# Tuning a helical minibinder against ARID5B

The target was AT-rich interaction domain 5B (ARID5B) from the Otophysi, a group of bony fishes. Its sequence here may cover only part of the protein.

Target sequence: MELNSLMWVGSPCGLHGPYIFYKAFRFNLEGKPRILSLGDFFFVRCKPEDPICIAELQLLWEERTTKQLLSSSKLYFLPEDTPQGRTVSHGEDEVIAVSEKVIVKLEDLVKWTVWDTSCWTKGLRAVPLKASMLKELSRTGQRETLHRYRESTLNSGLNFKDVLREKAELGDDREERRVLVLSYPQYCRYRSIVARLRERPAALLTDHVVLALGGIVSLTGSTQILYCRDTFEHPTLLENESVCDEFGNGCLG

The site was a surface of β-strands and neighbouring loops, where aromatic and aliphatic side chains lay among charged ones. Facing it was a minibinder of 88 residues in four helices.

Starting binder: MSIRRIRIYLDYLEFYLDIFYYKYKSEEIKRFIREFRRFFRRARSFREFLRQLIRFLRRLIRIISEREFREFLERLLRYVERKYRRYR

In silico complex, binder last:
Amino acid sequence: MELNSLMWVGSPCGLHGPYIFYKAFRFNLEGKPRILSLGDFFFVRCKPEDPICIAELQLLWEERTTKQLLSSSKLYFLPEDTPQGRTVSHGEDEVIAVSEKVIVKLEDLVKWTVWDTSCWTKGLRAVPLKASMLKELSRTGQRETLHRYRESTLNSGLNFKDVLREKAELGDDREERRVLVLSYPQYCRYRSIVARLRERPAALLTDHVVLALGGIVSLTGSTQILYCRDTFEHPTLLENESVCDEFGNGCLG
Amino acid sequence: MSIRRIRIYLDYLEFYLDIFYYKYKSEEIKRFIREFRRFFRRARSFREFLRQLIRFLRRLIRIISEREFREFLERLLRYVERKYRRYR
Repeated sequence: MELNSLMWVGSPCGLHGPYIFYKAFRFNLEGKPRILSLGDFFFVRCKPEDPICIAELQLLWEERTTKQLLSSSKLYFLPEDTPQGRTVSHGEDEVIAVSEKVIVKLEDLVKWTVWDTSCWTKGLRAVPLKASMLKELSRTGQRETLHRYRESTLNSGLNFKDVLREKAELGDDREERRVLVLSYPQYCRYRSIVARLRERPAALLTDHVVLALGGIVSLTGSTQILYCRDTFEHPTLLENESVCDEFGNGCLG
Repeated sequence: MSIRRIRIYLDYLEFYLDIFYYKYKSEEIKRFIREFRRFFRRARSFREFLRQLIRFLRRLIRIISEREFREFLERLLRYVERKYRRYR
């Protein structure tokens, strides 16, 4: 693993004091280029003796004064791997979020990343997407809608077109997500649709089914879907104020 | 003033809390982080959310001396207080 292989991907997305925020970064793993972007889920092992867990990339930044490249991630563990352990109230595909985010240098995050996940057995396998369906989604323009749907639910307001362009250049199999953590309602909806597809073995995966799945399909069939009941995301407010007023400028006002 | 602007401020607030805890390992900041993440479960309305956020920011400002973080908190508090006064 080489330090000079760490590069920001896409334009900066924020500047705040000594901190420059970014949307994605590129690194090499086992001689192959990879890109991680905000909102991605991936497998990690923080210490050699620790169990494999799931990281959700939250923030990426450079501290100008130290030249440090840093990340913030949310971690998810199997119930077995928490002090409370697994109980009968836990679902088979449930993971538990850690309340504190972990901040780590990018080079260390890359070292934490686990590529061989053959020992990981939990999760609902994502519905496989055949190459013919990818062509149909591209022809109808719905492929771009699916990418936007998958990215925008995690990173509201950011433009990921430049990052997605670079991910596409790596090839579909290398941009394939290995793992996703859904909210419980999203997971229940997904599982319901999968069950209906199994009841009709000849059923075709159509455009509207893919959209109902939230664009969560797997080219290689390897994507694992888990869920977390803990929803400490930014709020869905009970009242929404949609009208811009005289405040005007951003936070510098 | 849009909800998008409040979300941006909240993202930066969470960042400042997280980086401050990363640097100093303060148990007091850890408690603020946990409280921040529970705000929206308790709020029944946007007005109640703003009131809780004002109380949170006032308490946090009393313990933060880092210039960048403190300046951000003061700007955010003024913005939220102004929003709260106009929300009826």

Every structure here was computed, and every effect on binding was judged from a model's assessment of the interface, with nothing measured. Each design added substitutions to the current lead, the best binder up to that point, and was compared with it.

## Design 1: F15I+D18E

F15I+D18E was predicted to bind far worse than the starting binder and was dropped. Binder F15, on helix 1, had nestled against target Y19, F21, L59 and W61, while binder D18 only grazed target K101 and I103. The variant could not be placed reliably, so its contacts were unknown. Isoleucine is hydrophobic but lacks phenylalanine's broad ring, and may have fitted this aromatic patch poorly, although D18E could have contributed.

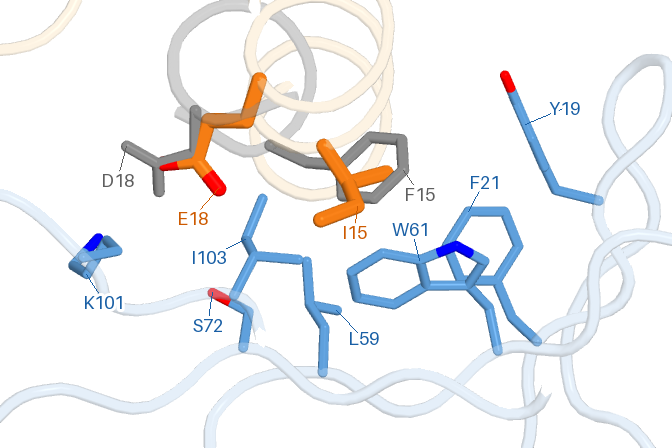
F15I+D18E, with old side chains in gray, new ones in orange, and target residues including Y19, F21, W61 and K101 in blue. These views use one predicted model apiece and draw its polar contacts as dashes; the text counts only contacts that most of the models share.

## Design 2: Y16W+K23S

Y16W+K23S gave a predicted loss and was not kept. On helix 1, binder Y16 had rested against target H16 and hydrogen-bonded to it. Binder K23 had made a hydrogen bond to target Y19 and a salt bridge to target E63. No dependable pose emerged for the variant. Either substitution could have been responsible, since tryptophan lacks tyrosine's hydroxyl and serine has neither lysine's reach nor its charge.

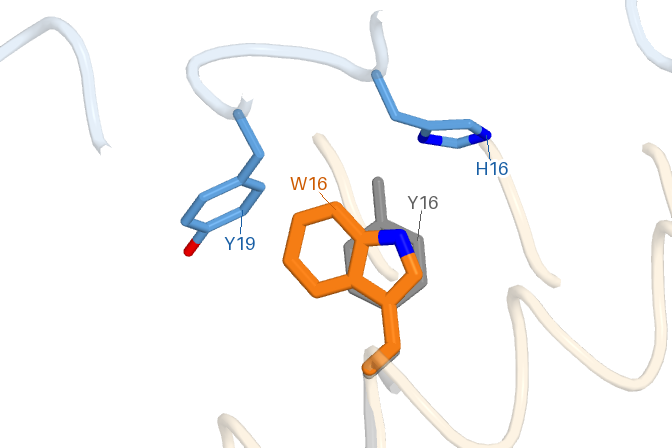
Y16W near target H16 and Y19, with the variant laid onto the earlier pose.

## Design 3: R34K+K83R

Predicted binding was about the same with R34K+K83R, so the starting binder remained the current lead. The pose shifted, and binder position 34, on helix 2, exchanged a salt bridge to target E100 for a glancing contact with target S99. That bridge therefore looked dispensable. Binder position 83, on helix 4, had no lasting contact in either form.

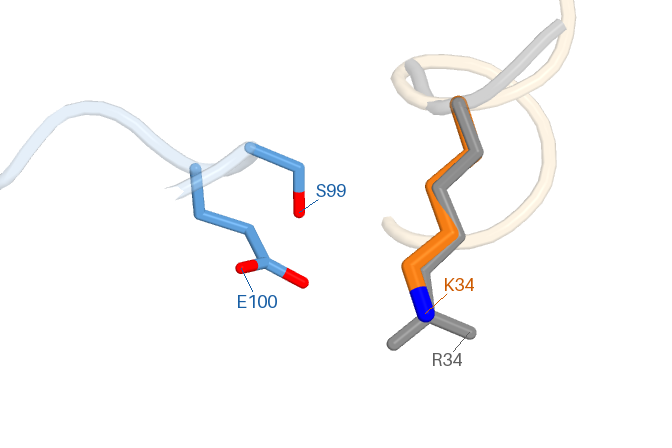
R34K beside target S99 and E100.

## Design 4: F15I+Y22D+R82V

A large predicted loss followed F15I+Y22D+R82V, and the design was discarded. It removed both the binder F15 ring from the aromatic patch and the binder Y22 ring that had leaned on target I103. Binder R82, on helix 4, had made no regular contact. The variant's placement was too uncertain to interpret. F15I had now appeared in two large losses, which cast suspicion on it without isolating it.

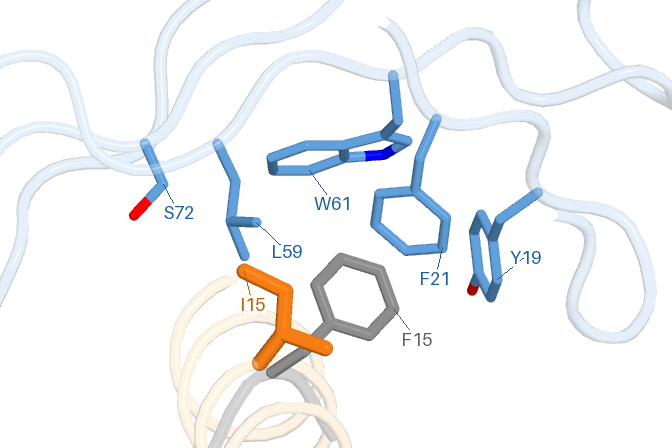
F15I among target Y19, F21, L59 and W61, with the variant laid onto the earlier pose.

## Design 5: L76V

L76V was predicted to bind better and became the current lead. Neither leucine nor valine at this helix 4 position touched the target consistently. The pose moved, bringing binder F46 against target L238 and breaking the salt bridge between binder R41 and target D230. The smaller side chain may have changed how the helices settled together, but no direct contact explained the gain.

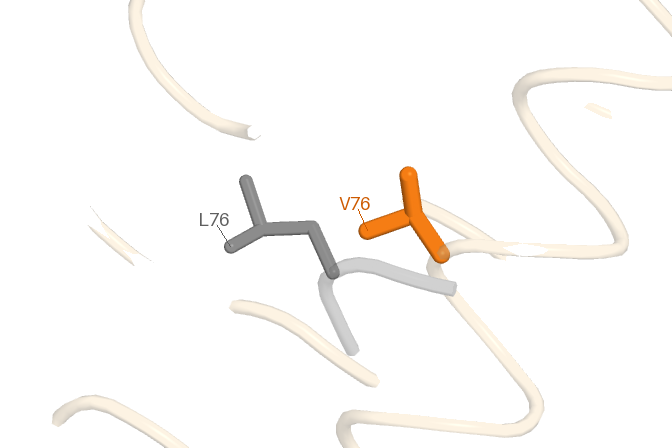
L76V, with no target residue close enough to be drawn.

## Design 6: F46L+R75E

F46L+R75E left predicted binding essentially unchanged and was not carried forward. Binder F46, on helix 3, had lain against target L238, whereas leucine only brushed target L237 in a shifted pose. Binder position 75, on helix 4, had no stable contact with either charge. The ring at position 46 seemed to contribute little.

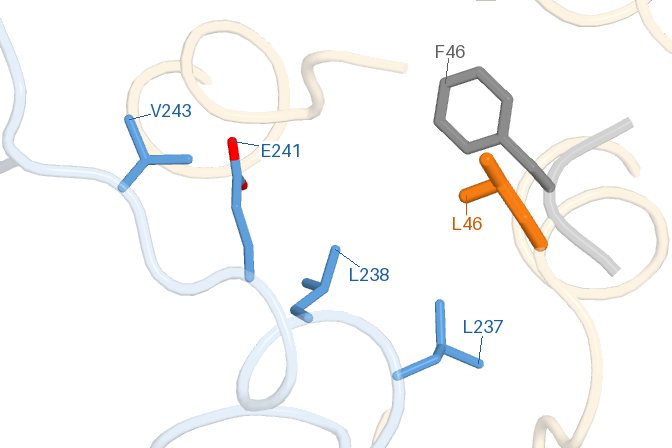
F46L near target L237, L238, E241 and V243.

## Design 7: K25R+R34Y

K25R+R34Y brought a predicted gain, and both substitutions joined L76V in the current lead. Binder position 25, in a loop, had no persistent contact before or after. Binder R34 had by now only skimmed target E100, and tyrosine met target S99 just as lightly. As the pose adjusted, however, binder D11 came against target T153 and binder R41 regained its bridge to target D230. The benefit may have been indirect, and neither substitution could be credited alone.

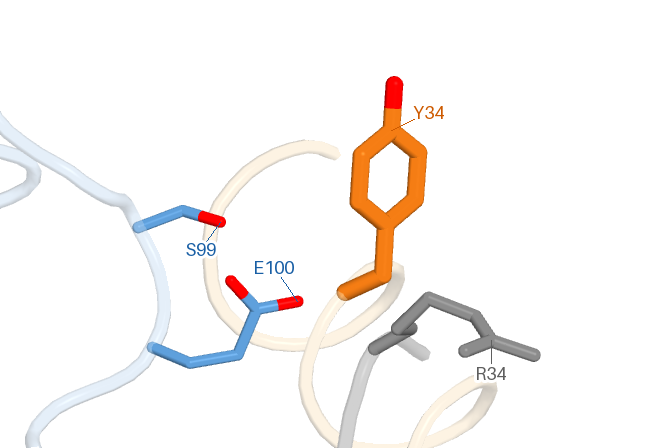
R34Y beside target S99 and E100.

## Design 8: R37K

With R37K, the binder was predicted to bind worse, so arginine stayed. Binder R37, on helix 2, had pressed against target S99 and hydrogen-bonded to its backbone. Lysine touched target S99 and F232 but lost that bond, and both side chains sat near the like charge of target K101. New contacts from binder I19 to target I103 and from binder K30 to target E100 did not compensate. Because the charge was conserved, arginine's reach and hydrogen-bonding geometry probably mattered.

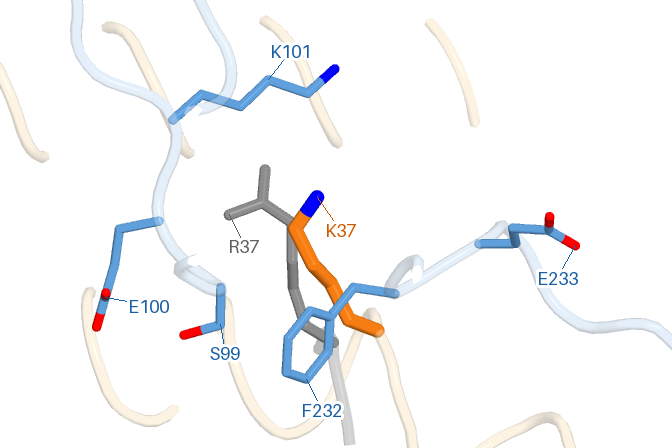
R37K with target S99, K101 and F232 among the surrounding residues.

## Design 9: K23R

K23R made little difference to predicted binding, and the current lead stood. Arginine preserved the salt bridge from binder position 23 to target E63 and added a hydrogen bond to target Y19. An extra hydrogen bond need not help, partly because its partners must give up bonds to water.

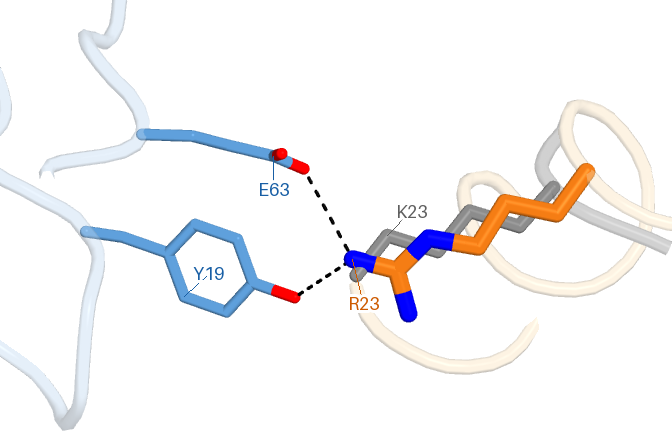
K23R beside target Y19 and E63.

## Design 10: I19L+Y22D

I19L+Y22D was predicted to bind worse and was set aside. On helix 1, binder I19 had contacted target Y19 and W61, while binder Y22 had covered target L70 and I103. In the variant's different pose, leucine retained only target Y19 and aspartate only target I103. A short, charged side chain plausibly suited that hydrophobic surface less well than a ring, though the two effects were not separated.

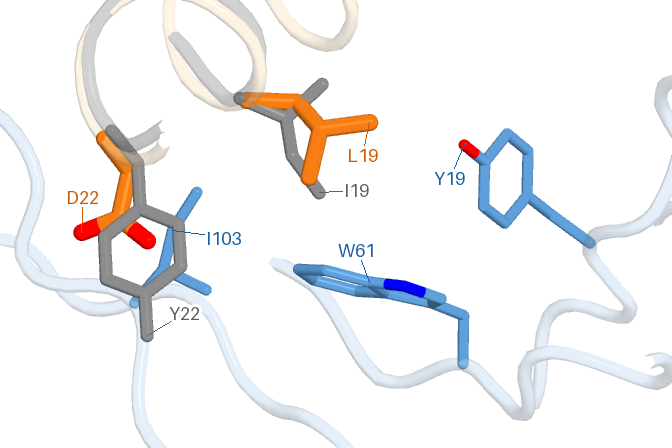
I19L+Y22D near target Y19, W61 and I103, with the old binder laid onto the new pose.

## Design 11: Y16F

Y16F produced a large predicted loss and was rejected. Binder Y16 had both touched and hydrogen-bonded to target H16, but phenylalanine held no consistent contact. The pose shifted, separating binder R41 from target D230 while bringing binder I19 against target I103. Only a hydroxyl had been removed, which suggested that its hydrogen bond anchored the ring at the interface. Tryptophan, tried here in design 2, also lacked that group.

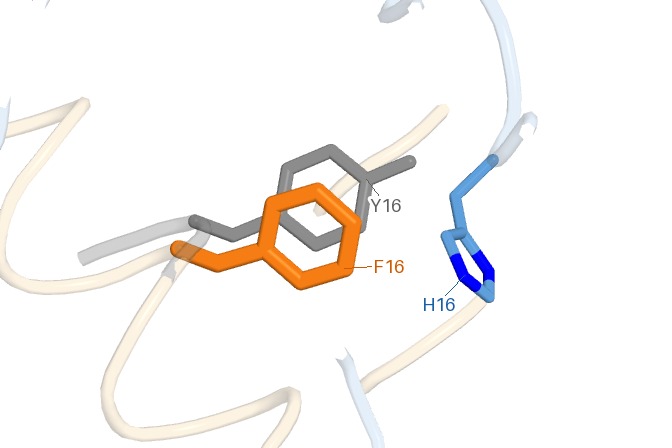
Y16F beside target H16.

## Design 12: I3W+R37E+R41N

The I3W+R37E+R41N design was predicted to bind far worse and went no further. Binder I3, early in helix 1, had touched target L238, and binder R41, on helix 2, had paired with target D230. Neither replacement kept a regular contact. Glutamate at binder position 37 lost the backbone hydrogen bond and scarcely reached target S99. In the shifted pose, binder D11 and F49 also left target T153 and L238, respectively. A carboxylate cannot donate arginine's hydrogen bond, so the result agreed with R37K, but all three substitutions could have contributed.

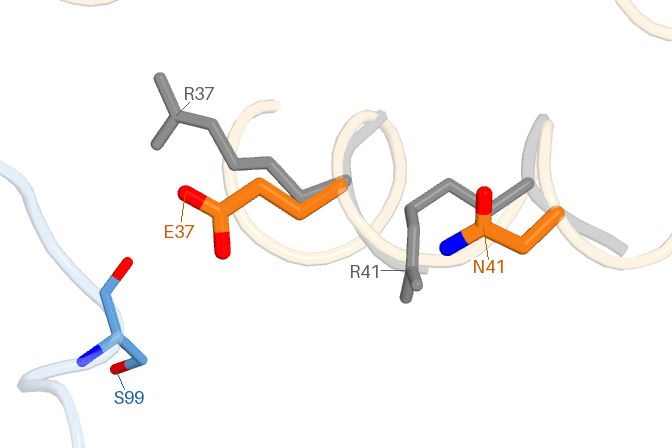
R37E+R41N near target S99, with the old binder laid onto the new pose.

## Design 13: I19L+I61L+E68Y

For I19L+I61L+E68Y the result was a predicted gain, and all three entered the current lead. On helix 4, binder E68 had hardly met target G17 and P18, whereas tyrosine settled against both. Binder L19 kept contact with target Y19 but lost target W61, and binder position 61, on helix 3, remained without a stable contact. The pose moved, letting binder Y16 also lean on target Y19. Aromatic rings often sit well against proline and glycine, making E68Y a plausible contributor, though it was never tested alone.

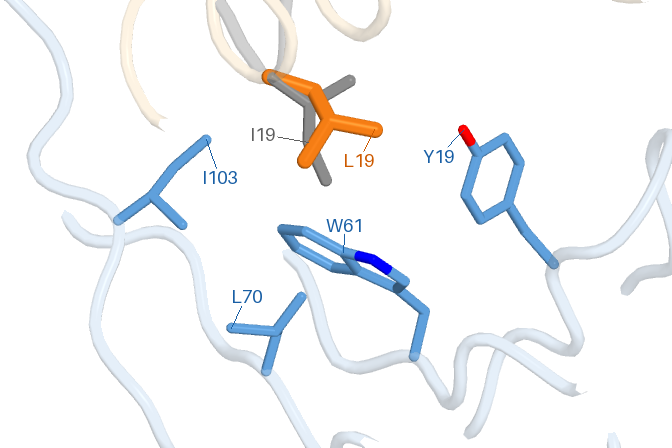
I19L among target Y19, W61, L70 and I103, with the old binder laid onto the new pose.

## Design 14: I8E+D11A+K30R

I8E+D11A+K30R was predicted to bind about as well as the current lead and was not adopted. On helix 1, binder A11 still touched target T153 and L154 but lacked aspartate's hydrogen bond to T153, while binder E8 newly grazed that threonine. On helix 2, binder R30 gained a salt bridge to target E100. The pose also shifted, bringing binder I3 against target E241. These changes may have offset one another, or each may have mattered little.

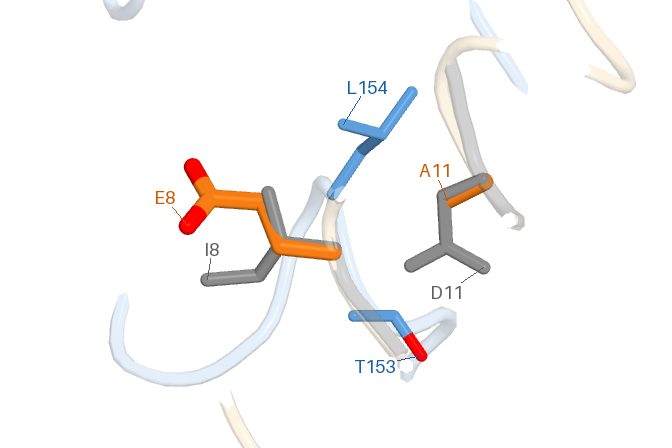
I8E+D11A near target T153 and L154, with the old binder laid onto the new pose.

## Design 15: K23R

K23R, tried on this newer lead, gave no appreciable predicted change, and lysine was retained. Arginine kept the bridge to target E63 and added a hydrogen bond to target Q68, while binder L19 gained contact with target I103. As in design 9, either positive side chain appeared sufficient.

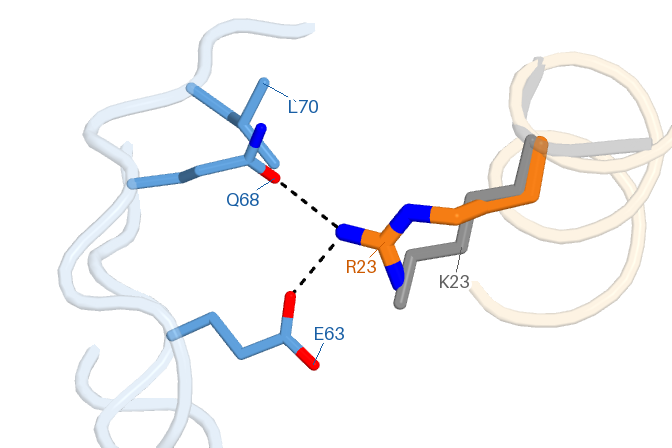
K23R near target E63, Q68 and L70, with the old binder laid onto the new pose.

## The resulting binder: I19L+K25R+R34Y+I61L+E68Y+L76V

Design 13 was the best overall. It was predicted to bind far better than the starting binder, and its interface was modelled with confidence.

Final sequence: MSIRRIRIYLDYLEFYLDLFYYKYRSEEIKRFIYEFRRFFRRARSFREFLRQLIRFLRRLLRIISERYFREFLERVLRYVERKYRRYR

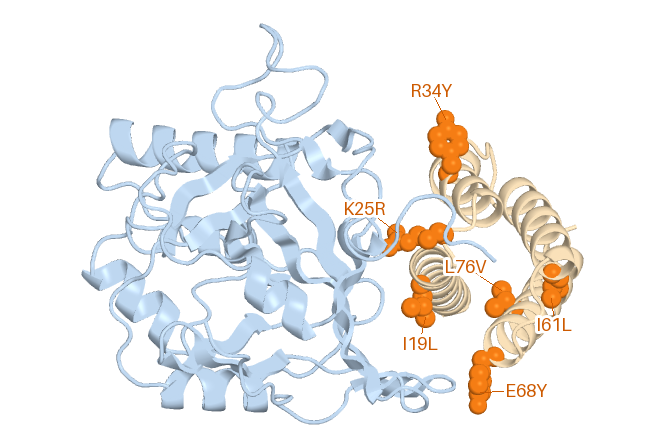
The whole final complex, with the target in pale blue, the binder in pale orange and side chains that differ from the start as orange spheres.

## What the predictions favored

Helix 1 carried most of the interface, and the predictions favored aromatic side chains along it. Binder F15 lay on target Y19, F21 and W61, and binder Y22 on target L70 and I103, although neither was substituted alone. Binder Y12, never varied, met target H16, F21 and L154. The clearest preference was for tyrosine at binder position 16, with its hydroxyl available to target H16.

Around this core, the predictions favored arginine at binder position 37 for the backbone of target S99, and accepted lysine or arginine at position 23 opposite target E63. The best design also had leucine at position 19 against target Y19, glutamate at 14 paired with target K101, and tyrosine at 68 over target G17 and P18. Binder positions 34 and 46 appeared more forgiving.

The changes to avoid, according to these predictions, were removing the hydroxyl of binder Y16 and replacing binder R37, even with lysine. Less directly, the results also argued against trading the rings at binder positions 15 and 22 for smaller or charged side chains.